A minibinder and its variants against the pyrimidine 5'-nucleotidase YjjG

The surface this minibinder covers on YjjG, a pyrimidine 5'-nucleotidase from Legionellaceae, is a patch of helices and loops where leucines and valines lie among glutamines and acidic residues. All structures here are computed, and every verdict on binding is a prediction from a modeled interface rather than a measurement.

Target sequence: MPYQVILFDLDDTLIDFTYSQRMGLINIYKKFYSKVEYTLFEHLYKEINTCLWNQVGSEKNSLMPSDVRLLRFVQLNQKLSCSTPVEVIADEYDINLCIHAHWIPNVRTAIEFLHQKGHILGIITNGFIEAQGEKRQRLQLNNWFDCYIVSDEVGVAKPNIEIFNIAIQEITSKRKQVIEKNSMLMVGDSIISDGYGAKNFGIDYCFINNRSLNNESSELPIRYTISSVAHLPACIGYQTEYMNYIKSRKTSDEVLI

Starting binder sequence: SPLYDVPQSLLDRLAELAAGLNDRNRERVLRSGKRMAAAGGPEQYDQIVKEKRREVERLLAEQ

Predicted complex (target, then binder):
């Protein structure tokens, strides 16, 4: 059996965060920022948000996700002269991220298959409980995942190895067995957090290139590159069994788009 | 983007806000306020203090 433990990022790896972000931004724009043009609002938000997230999980005194949750709206309100209390905007945005949370196509089927094959599955997400907490319940993630580690709740973020140690400690305690690093895979769409996290911890990395970006300049070892987790079972050696599993679900579900 | 040096005057403002909190909550508020100020710089100090005051008021009501 390839890999005893498979660890996943959440946003834009298992669920379509890009969509949820777009819907959340449209909502808070209409409520709090409609005096300015949407394109200016969106541009400033994305510029600010990217800059702040680049500071998460790096060196001493780096930002935590809960700092970003508020500080991005502190900065956005300053630039746009918005007087709405930042916490009100942040709460509204987080609710919208959660209510629009949904599986990337065919990813749930891949996760169900890997779980049925006996793989131990876990989630490690750089985030905060206000956004990530409701996603667990709404998507029923406990059906398949043994752990759900939110960086802000544990005080460290990817790529820091300590968050991976916390995840393995939780799995080891629950399963009462030793997990070897050479039997572990990290799966995620962020080279900086997931890829260097996997390298630092000493486990294999599967890069999810869902935007068809060039990854040729990557300096870290990448074991697999795929466009979606939906391809992971075939990628790690289950191609025939997984195709048969998909066929059996099609007969049940009548799904095809 | 570079981190800013956080002046003692801002740290004193945050400490005054947090004085009534238990040790764990006080340390958490002070660390978060310092991190935000280091990332945001002087133009953001007043708003950061305002947001931390709201957090402190909520935490005091819960203690």
């Amino acid at each position: 059996m390839p890999y005893q433990v498979i660890l996943f990022d959440l946003d834009d790896t298992l669920i379509d965060f890009t969509y949820s972000q777009r819907m959340g931004l449209i909502n808070i724009y209409k409520k709090f920022y409609s005096k300015v043009e949407y394109t200016l609002f969106e541009h400033l938000y994305k510029e600010i948000n990217t800059c702040l997230w680049n500071q998460v999980g790096s060196e001493k005194n780096s930002l935590m996700p809960s700092d970003v949750r508020l500080l991005r709206f502190v900065q956005l309100n300053q630039k746009l002269s918005c007087s709405t209390p930042v916490e009100v905007i942040a709460d509204e945005y987080d609710i919208n991220l959660c209510i629009h949370a949904h599986w990337i196509p065919n990813v749930r089927t891949a996760i169900e298959f890997l779980h049925q094959k006996g793989h131990i599955l876990g989630i490690i997400t750089n985030g905060f409980i206000e956004a990530q907490g409701e996603k667990r319940q709404r998507l029923q993630l406990n059906n398949w995942f043994d752990c759900y580690i939110v960086s802000d709740e544990v005080g460290v973020a990817k790529p820091n190895i300590e968050i991976f140690n916390i995840a393995i400690q939780e799995i080891t305690s629950k399963r009462k067995q030793v997990i070897e690093k050479n039997s572990m895979l990290m799966v995620g769409d962020s080279i900086i957090s997931d890829g260097y996290g996997a390298k630092n911890f000493g486990i294999d990395y599967c890069f999810i290139n869902n935007r068809s970006l060039n990854n040729e300049s990557s300096e870290l070892p990448i074991r697999y590159t795929i466009s979606s987790v939906a391809h992971l079972p075939a990628c790690i050696g289950y191609q025939t069994e997984y195709m048969n599993y998909i066929k059996s679900r099609k007969t049940s579900d009548e799904v095809l788009i | 983007s570079p981190l800013y040096d956080v002046p003692q005057s801002l740290l004193d403002r945050l400490a005054e806000l947090a004085a009534g909190l238990n040790d764990r909550n006080r340390e958490r508020v002070l660390r978060s306020g310092k991190r935000m100020a280091a990332a945001g710089g002087p133009e953001q100090y007043d708003q950061i203090v305002k947001e931390k005051r709201r957090e402190v008021e909520r935490l005091l009501a819960e203690q």

The 63-residue binder meets the target mainly through its second helix, which faces target Leu63, Asp67 and Leu71, and its third, which crosses target Val74 and reaches Glu87. Every mutation is in the binder. Each design is made from and compared with the working design, meaning the best so far.

1. What does leucine in place of Gln44, in the third helix, do for the starting binder? It outperforms the start in silico. The glutamine lies against target Val74 and Gln75 and hydrogen bonds to the latter. Leucine gives up that bond but keeps both neighbors and reaches target Gln78, while binder Arg35 gains a backbone hydrogen bond to target Asn61. Nonpolar cover for the valine probably matters more than the lost bond. This becomes the working design.

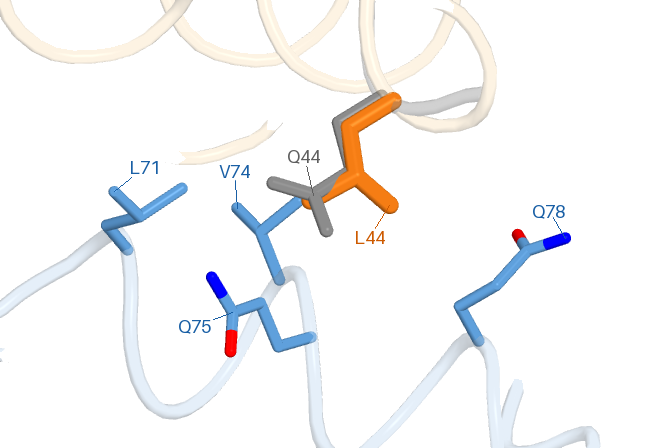
Leucine in place of Gln44 beside target Leu71, Val74, Gln75 and Gln78, with the old side chain gray, the new one orange and target residues blue. Only one of the repeated predictions is pictured each time, with dashes for its possible hydrogen bonds; the text goes by what most predictions agree on, which may be fewer bonds.

2. Does glutamine in place of Leu10, in the first helix, matter? The prediction is about level, so the working design stays. Neither side chain has a lasting contact with the target. Binder Leu3 loses touch with target Lys60 and binder Arg35 loses its bond to target Asn61, apparently at little cost.

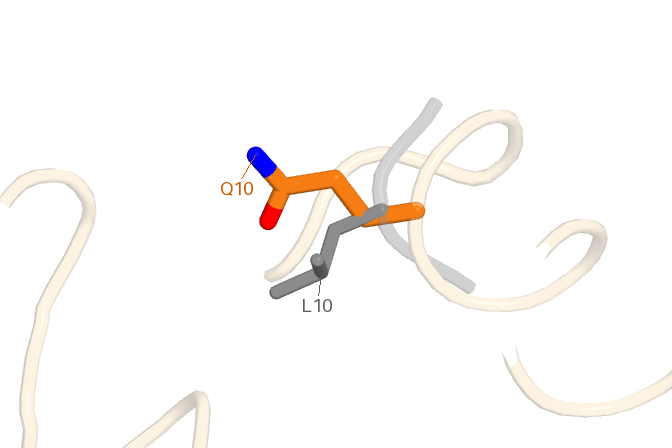
Glutamine in place of Leu10, with no target residue near enough to draw.

3. How does threonine in place of Arg35, in the second helix, fare? It underperforms in silico and is dropped. Arginine stretches along target Leu63, Met64 and Asp67, forming a salt bridge with the aspartate. Threonine still touches Leu63 and Asp67 but loses Met64, the bridge and the backbone bond to target Asn61. Binder Arg31 takes over the bridge, so the cost may lie partly in threonine's branched shape, which suits helices poorly.

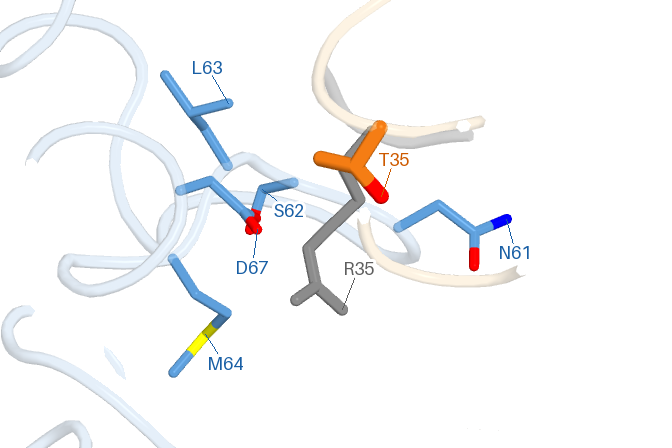
Threonine in place of Arg35, near target Asn61, Leu63, Met64 and Asp67.

4. What comes of lysine in place of Leu3, glutamate in place of Ser9, leucine in place of Gln47 and lysine in place of Ala61? The design comes out behind in the prediction and is set aside. In the binder's opening loop, Lys3 loses the leucine's contacts with target Lys60 and Asn61, and the Arg35 bond to Asn61 also goes. Leu47 keeps target Val74 and adds Gln78, while positions 9 and 61 stay off the interface. The loss cannot be assigned to any one mutation.

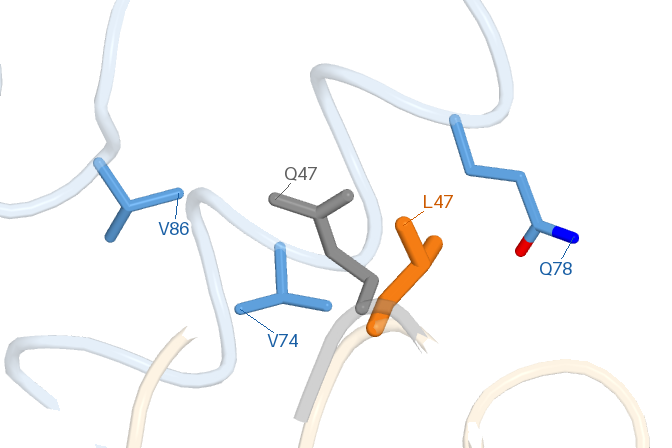
Leucine in place of Gln47, with target Val74, Gln78 and Val86.

5. What about serine in place of Leu3, leucine in place of Ala39, and isoleucine in place of both Leu44 and Gln47? This design falls far behind in the prediction and is not kept. The binder shifts on the target: Leu39 adds target Leu71, Ile44 holds only Val74, Ile47 moves from Val74 to Glu87, and Ser3 has no steady partner. Binder Arg35 no longer lies along target Met64 and Asp67. New links, including a salt bridge from binder Arg24 to target Glu162, seem not to compensate.

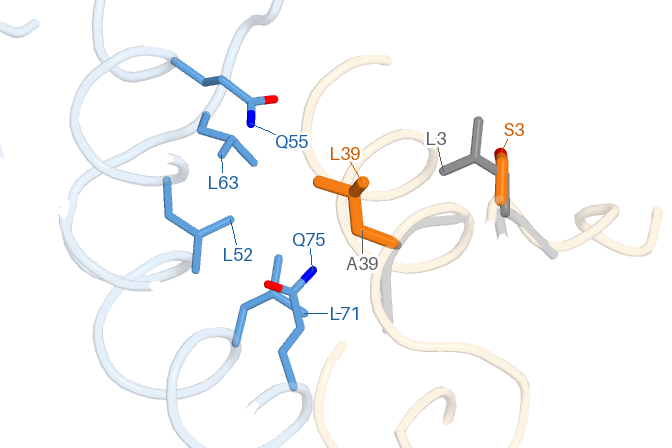
Leucine in place of Ala39 and serine in place of Leu3, with the old binder laid onto the new pose near target Gln55, Leu63 and Leu71.

6. How does the binder respond to lysine in place of Leu3, isoleucine in place of Arg28, alanine in place of Leu44 and leucine in place of Gln47? It underperforms heavily in silico, and the working design stands. Ala44 and Leu47 only graze target Val74, Lys3 loses the target loop, and position 28 has no steady contact either way. Also gone are the Arg35 salt bridge to target Asp67 and the hydrogen bond from binder Glu51 to the backbone of target Val86. Uncovering Val74 is a plausible cause, though it is not isolated.

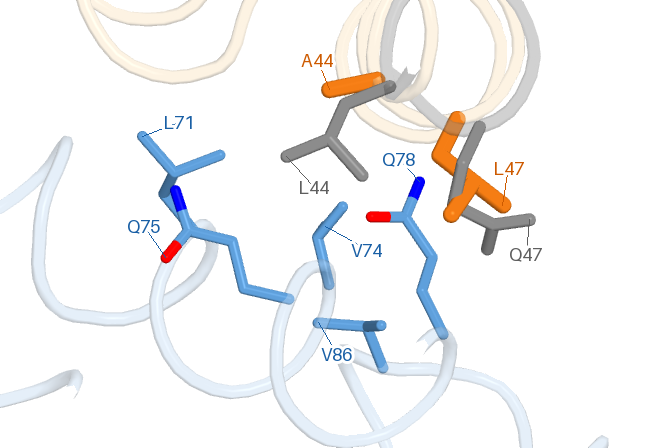
Alanine in place of Leu44 and leucine in place of Gln47, facing target Val74, Gln75 and Gln78.

7. What does glutamate in place of Ser9 do alone? It roughly ties with the working design in silico and is not carried forward. This first-helix position makes no lasting target contact with either side chain, so it probably does not explain the loss in design 4.

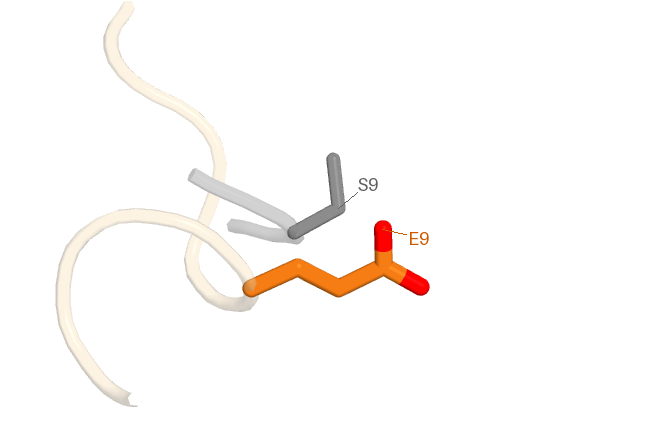
Glutamate in place of Ser9, with no target residue within drawing range.

8. Where does leucine in place of Arg54, in the third helix, leave the binder? It comes out ahead in the prediction and becomes the working design. Both side chains rest against target Pro85, and binder Glu51 now joins in, although Leu3 loses target Lys60 and Asn61, and Arg35 its bond to Asn61. In this setting, a compact nonpolar side chain may suit the proline ring better.

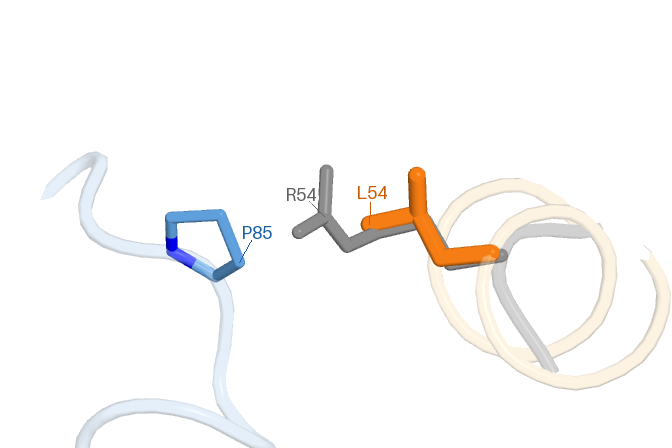
Leucine in place of Arg54, beside target Pro85.

9. How does methionine in place of Ile48, in the same helix, compare? It underperforms in silico, so isoleucine stays. Isoleucine brushes target Leu71, whereas methionine brushes Val74. Contacts this faint do not explain the loss.

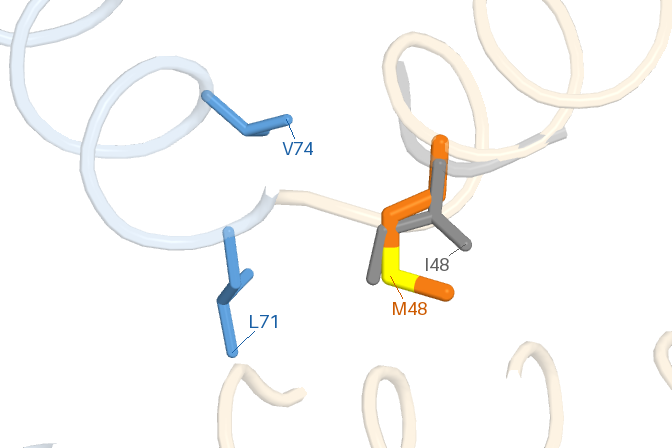
Methionine in place of Ile48, near target Leu71 and Val74.

10. What follows from glutamine in place of Leu10, glutamate in place of Lys50, valine in place of Glu51 and arginine in place of Leu54? The combination outperforms the working design in silico, and all four mutations are carried forward. Val51 gives up the hydrogen bond to the target's Val86 backbone and lightly touches Leu70, Val74, Val86 and Glu87. Position 54 trades target Pro85 for a salt bridge with Glu87, and binder Ile48 settles against target Leu71. Positions 10 and 50 remain off the interface. Removing a negative charge near Glu87 may help the arginine pair with it, but the credit belongs to the set.

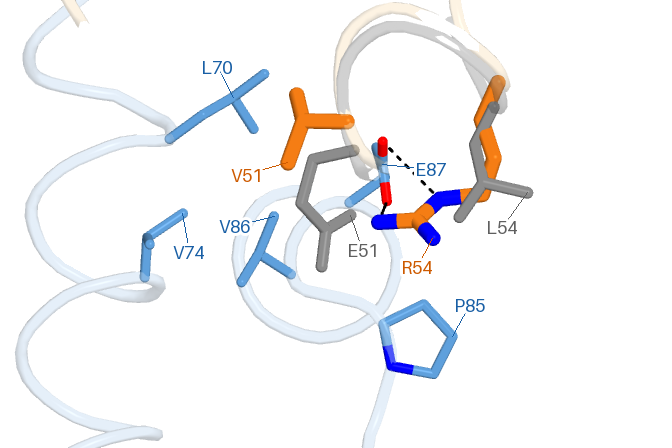
Valine in place of Glu51 and arginine in place of Leu54, with target Leu70, Val74, Pro85, Val86 and Glu87.

11. What happens with arginine in place of Ile48? The design comes out far behind in the prediction and is discarded. Isoleucine sits against target Leu71, which arginine scarcely reaches. Together with the methionine result, this suggests that the site prefers a compact hydrophobic side chain to a long, flexible one, especially if it is charged.

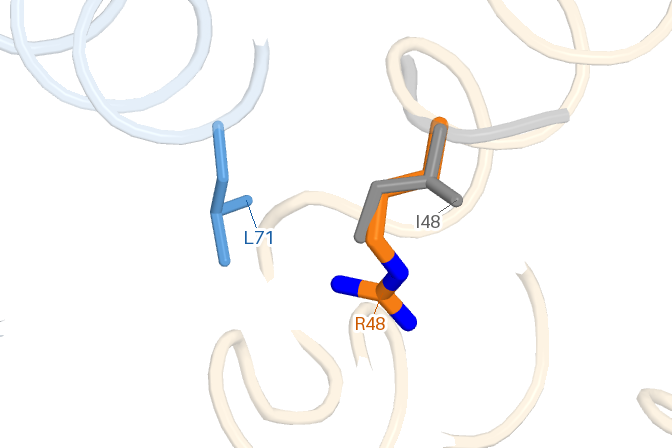
Arginine in place of Ile48, beside target Leu71.

12. How do asparagine in place of Leu3, threonine in place of Arg35, phenylalanine in place of Gly40 and methionine in place of Gln47 fare together? They underperform by a wide margin in silico, and none is kept. The binder cannot be placed reliably, so its new contacts are unknown. Gly40 lies just within reach of target Leu71 and Gln75 in the working design, where a ring might not fit, and Thr35 is already unfavorable alone in design 3.

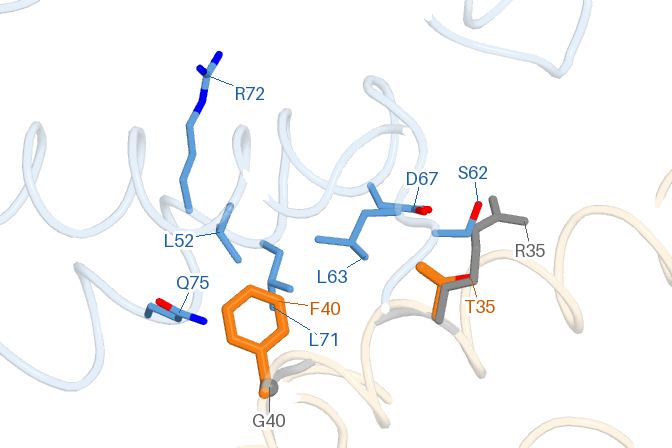
Threonine in place of Arg35 and phenylalanine in place of Gly40, laid onto the earlier design's pose near target Leu63, Asp67, Leu71 and Gln75.

13. What is the effect of tyrosine in place of Ser32, phenylalanine in place of both Ala39 and Leu44, and histidine in place of Arg54? The prediction puts this design far behind, and it is dropped. No dependable arrangement of the complex emerges. In the working design, Ser32 hydrogen bonds to target Asp67, Ala39 meets Leu63, Leu44 covers Val74 and Arg54 pairs with Glu87. Rings at all these sites may crowd the interface, though their separate effects are unknown.

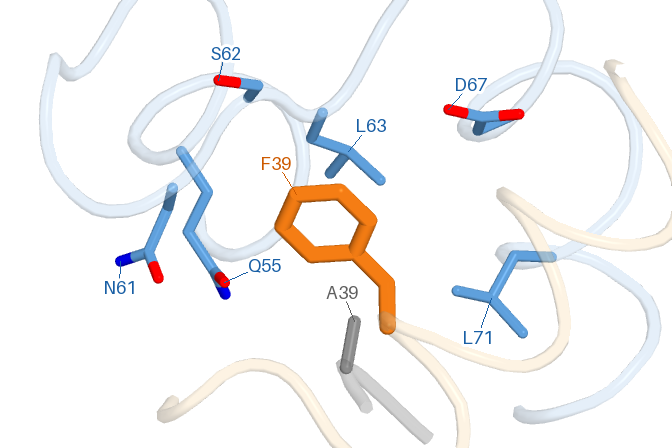
Phenylalanine in place of Ala39, with target Gln55, Leu63, Asp67 and Leu71.

14. Does histidine in place of Glu43, in the third helix, change anything? The design comes out about even in the prediction, and glutamate stays. Glutamate only skims target Gln78 and histidine has no steady partner, so little seems to depend on this contact.

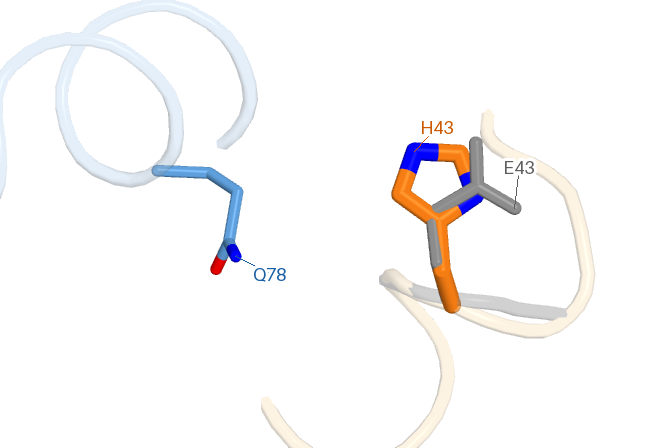
Histidine in place of Glu43, near target Gln78.

15. What does methionine in place of Leu3 do in the binder's opening loop? It performs about the same in silico and is not adopted. Methionine rests against target Asn61, which leucine now only brushes, but the closer contact brings no evident gain in predicted binding.

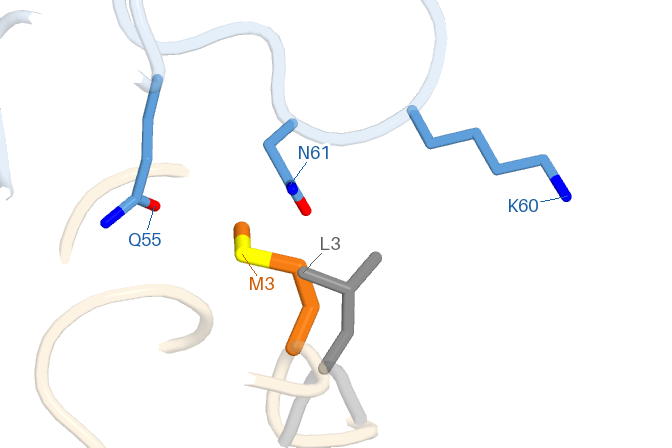
Methionine in place of Leu3, with target Gln55, Lys60 and Asn61.

16. How does the binder take alanine in place of Arg35? It holds about level in the prediction, and the working design keeps arginine. Alanine loses target Met64 and Asp67, salt bridge included, but retains Leu63 and makes a backbone hydrogen bond to Asn61. Binder Arg31 now touches target Ser62 and bonds to its backbone, and binder Leu3 reaches target Lys60. These contacts may compensate. Alanine also suits a helix better than threonine, which could explain the contrast with design 3, although the working design differs between the two.

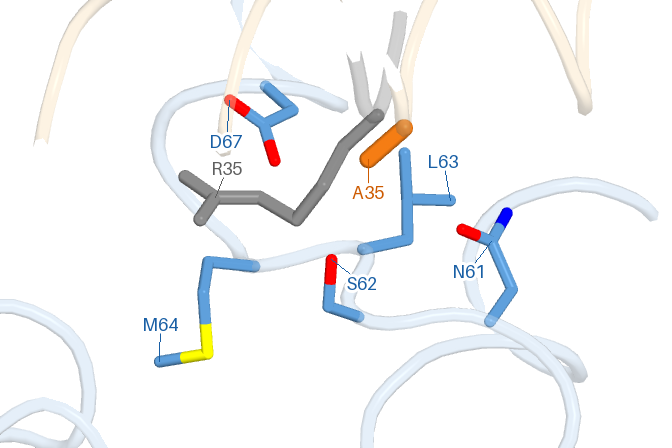
Alanine in place of Arg35, near target Asn61, Ser62, Leu63, Met64 and Asp67.

17. What about lysine in place of Leu3 on its own? The result in silico is essentially unchanged, and leucine remains. Lysine makes glancing contact with target Lys60, Asn61 and Ser62, much as leucine does with Asn61. This hints that the losses in designs 4 and 6 involve their other mutations.

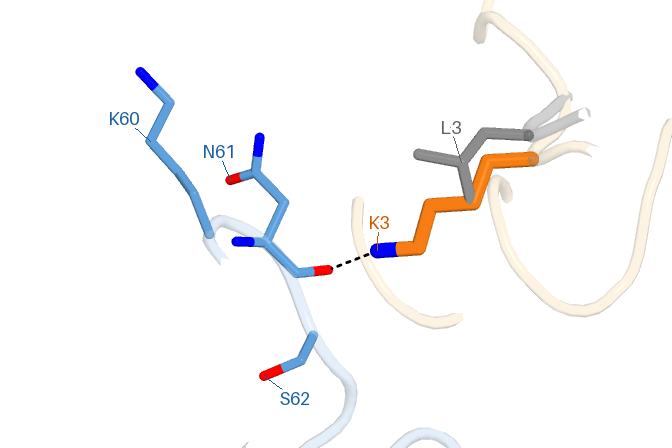
Lysine in place of Leu3, beside target Lys60, Asn61 and Ser62.

18. What results from lysine in place of Leu44, valine in place of Ile48, tyrosine in place of Val51 and lysine in place of Arg58? The design greatly underperforms in silico and is not kept. Its position on the target is too uncertain to read contacts from. Lys44 puts a charge where leucine covers target Val74, Val48 may fall short of target Leu71, and Tyr51 adds bulk near target Val86, while the replaced Arg58 only grazes target Glu87. Any of these could contribute.

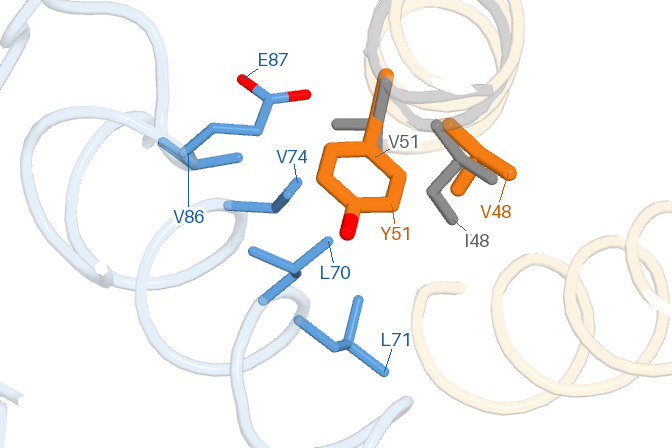
Tyrosine in place of Val51 and valine in place of Ile48, laid onto the earlier design's pose near target Leu71, Val74, Val86 and Glu87.

The best overall is design 10, which comes out far ahead of the start in the prediction and has a confidently modeled interface. It differs from the start by Gln10, Leu44, Glu50 and Val51, with position 54 back to arginine.

Final binder sequence: SPLYDVPQSQLDRLAELAAGLNDRNRERVLRSGKRMAAAGGPELYDQIVEVKRREVERLLAEQ

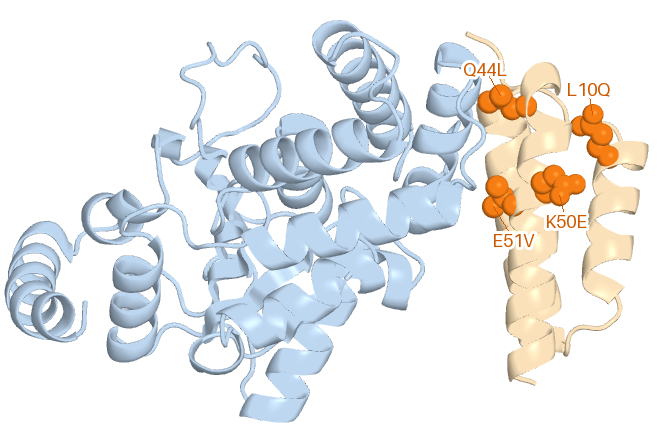
The whole final complex, with the target pale blue, the binder pale orange and the side chains that differ from the start as orange spheres.

What, then, does this target want from a binder? The predictions favor nonpolar cover for target Leu71 and Val74. The clearest evidence is for leucine at binder position 44 and isoleucine at 48, with binder Met36 and Gln47 adding contact alongside. Toward target Glu87, they favor valine at 51 with arginine at 54, a pairing supported only as part of a larger set. When 51 is glutamate, leucine does better at 54.

On the binder's second helix, Ser32 and Arg35 give target Asp67 polar partners and small Ala39 fits against target Leu63, although alanine serves about as well at 35. Binder positions 3, 9, 10 and 43 tolerate the single mutations tried. The predictions disfavor threonine at 35 and long or charged side chains at 48. Less certainly, because the evidence comes from combined mutations, they also argue against bulky residues at 32, 39, 40 and 51, and against exchanging Leu44 for a much smaller, charged or differently shaped side chain.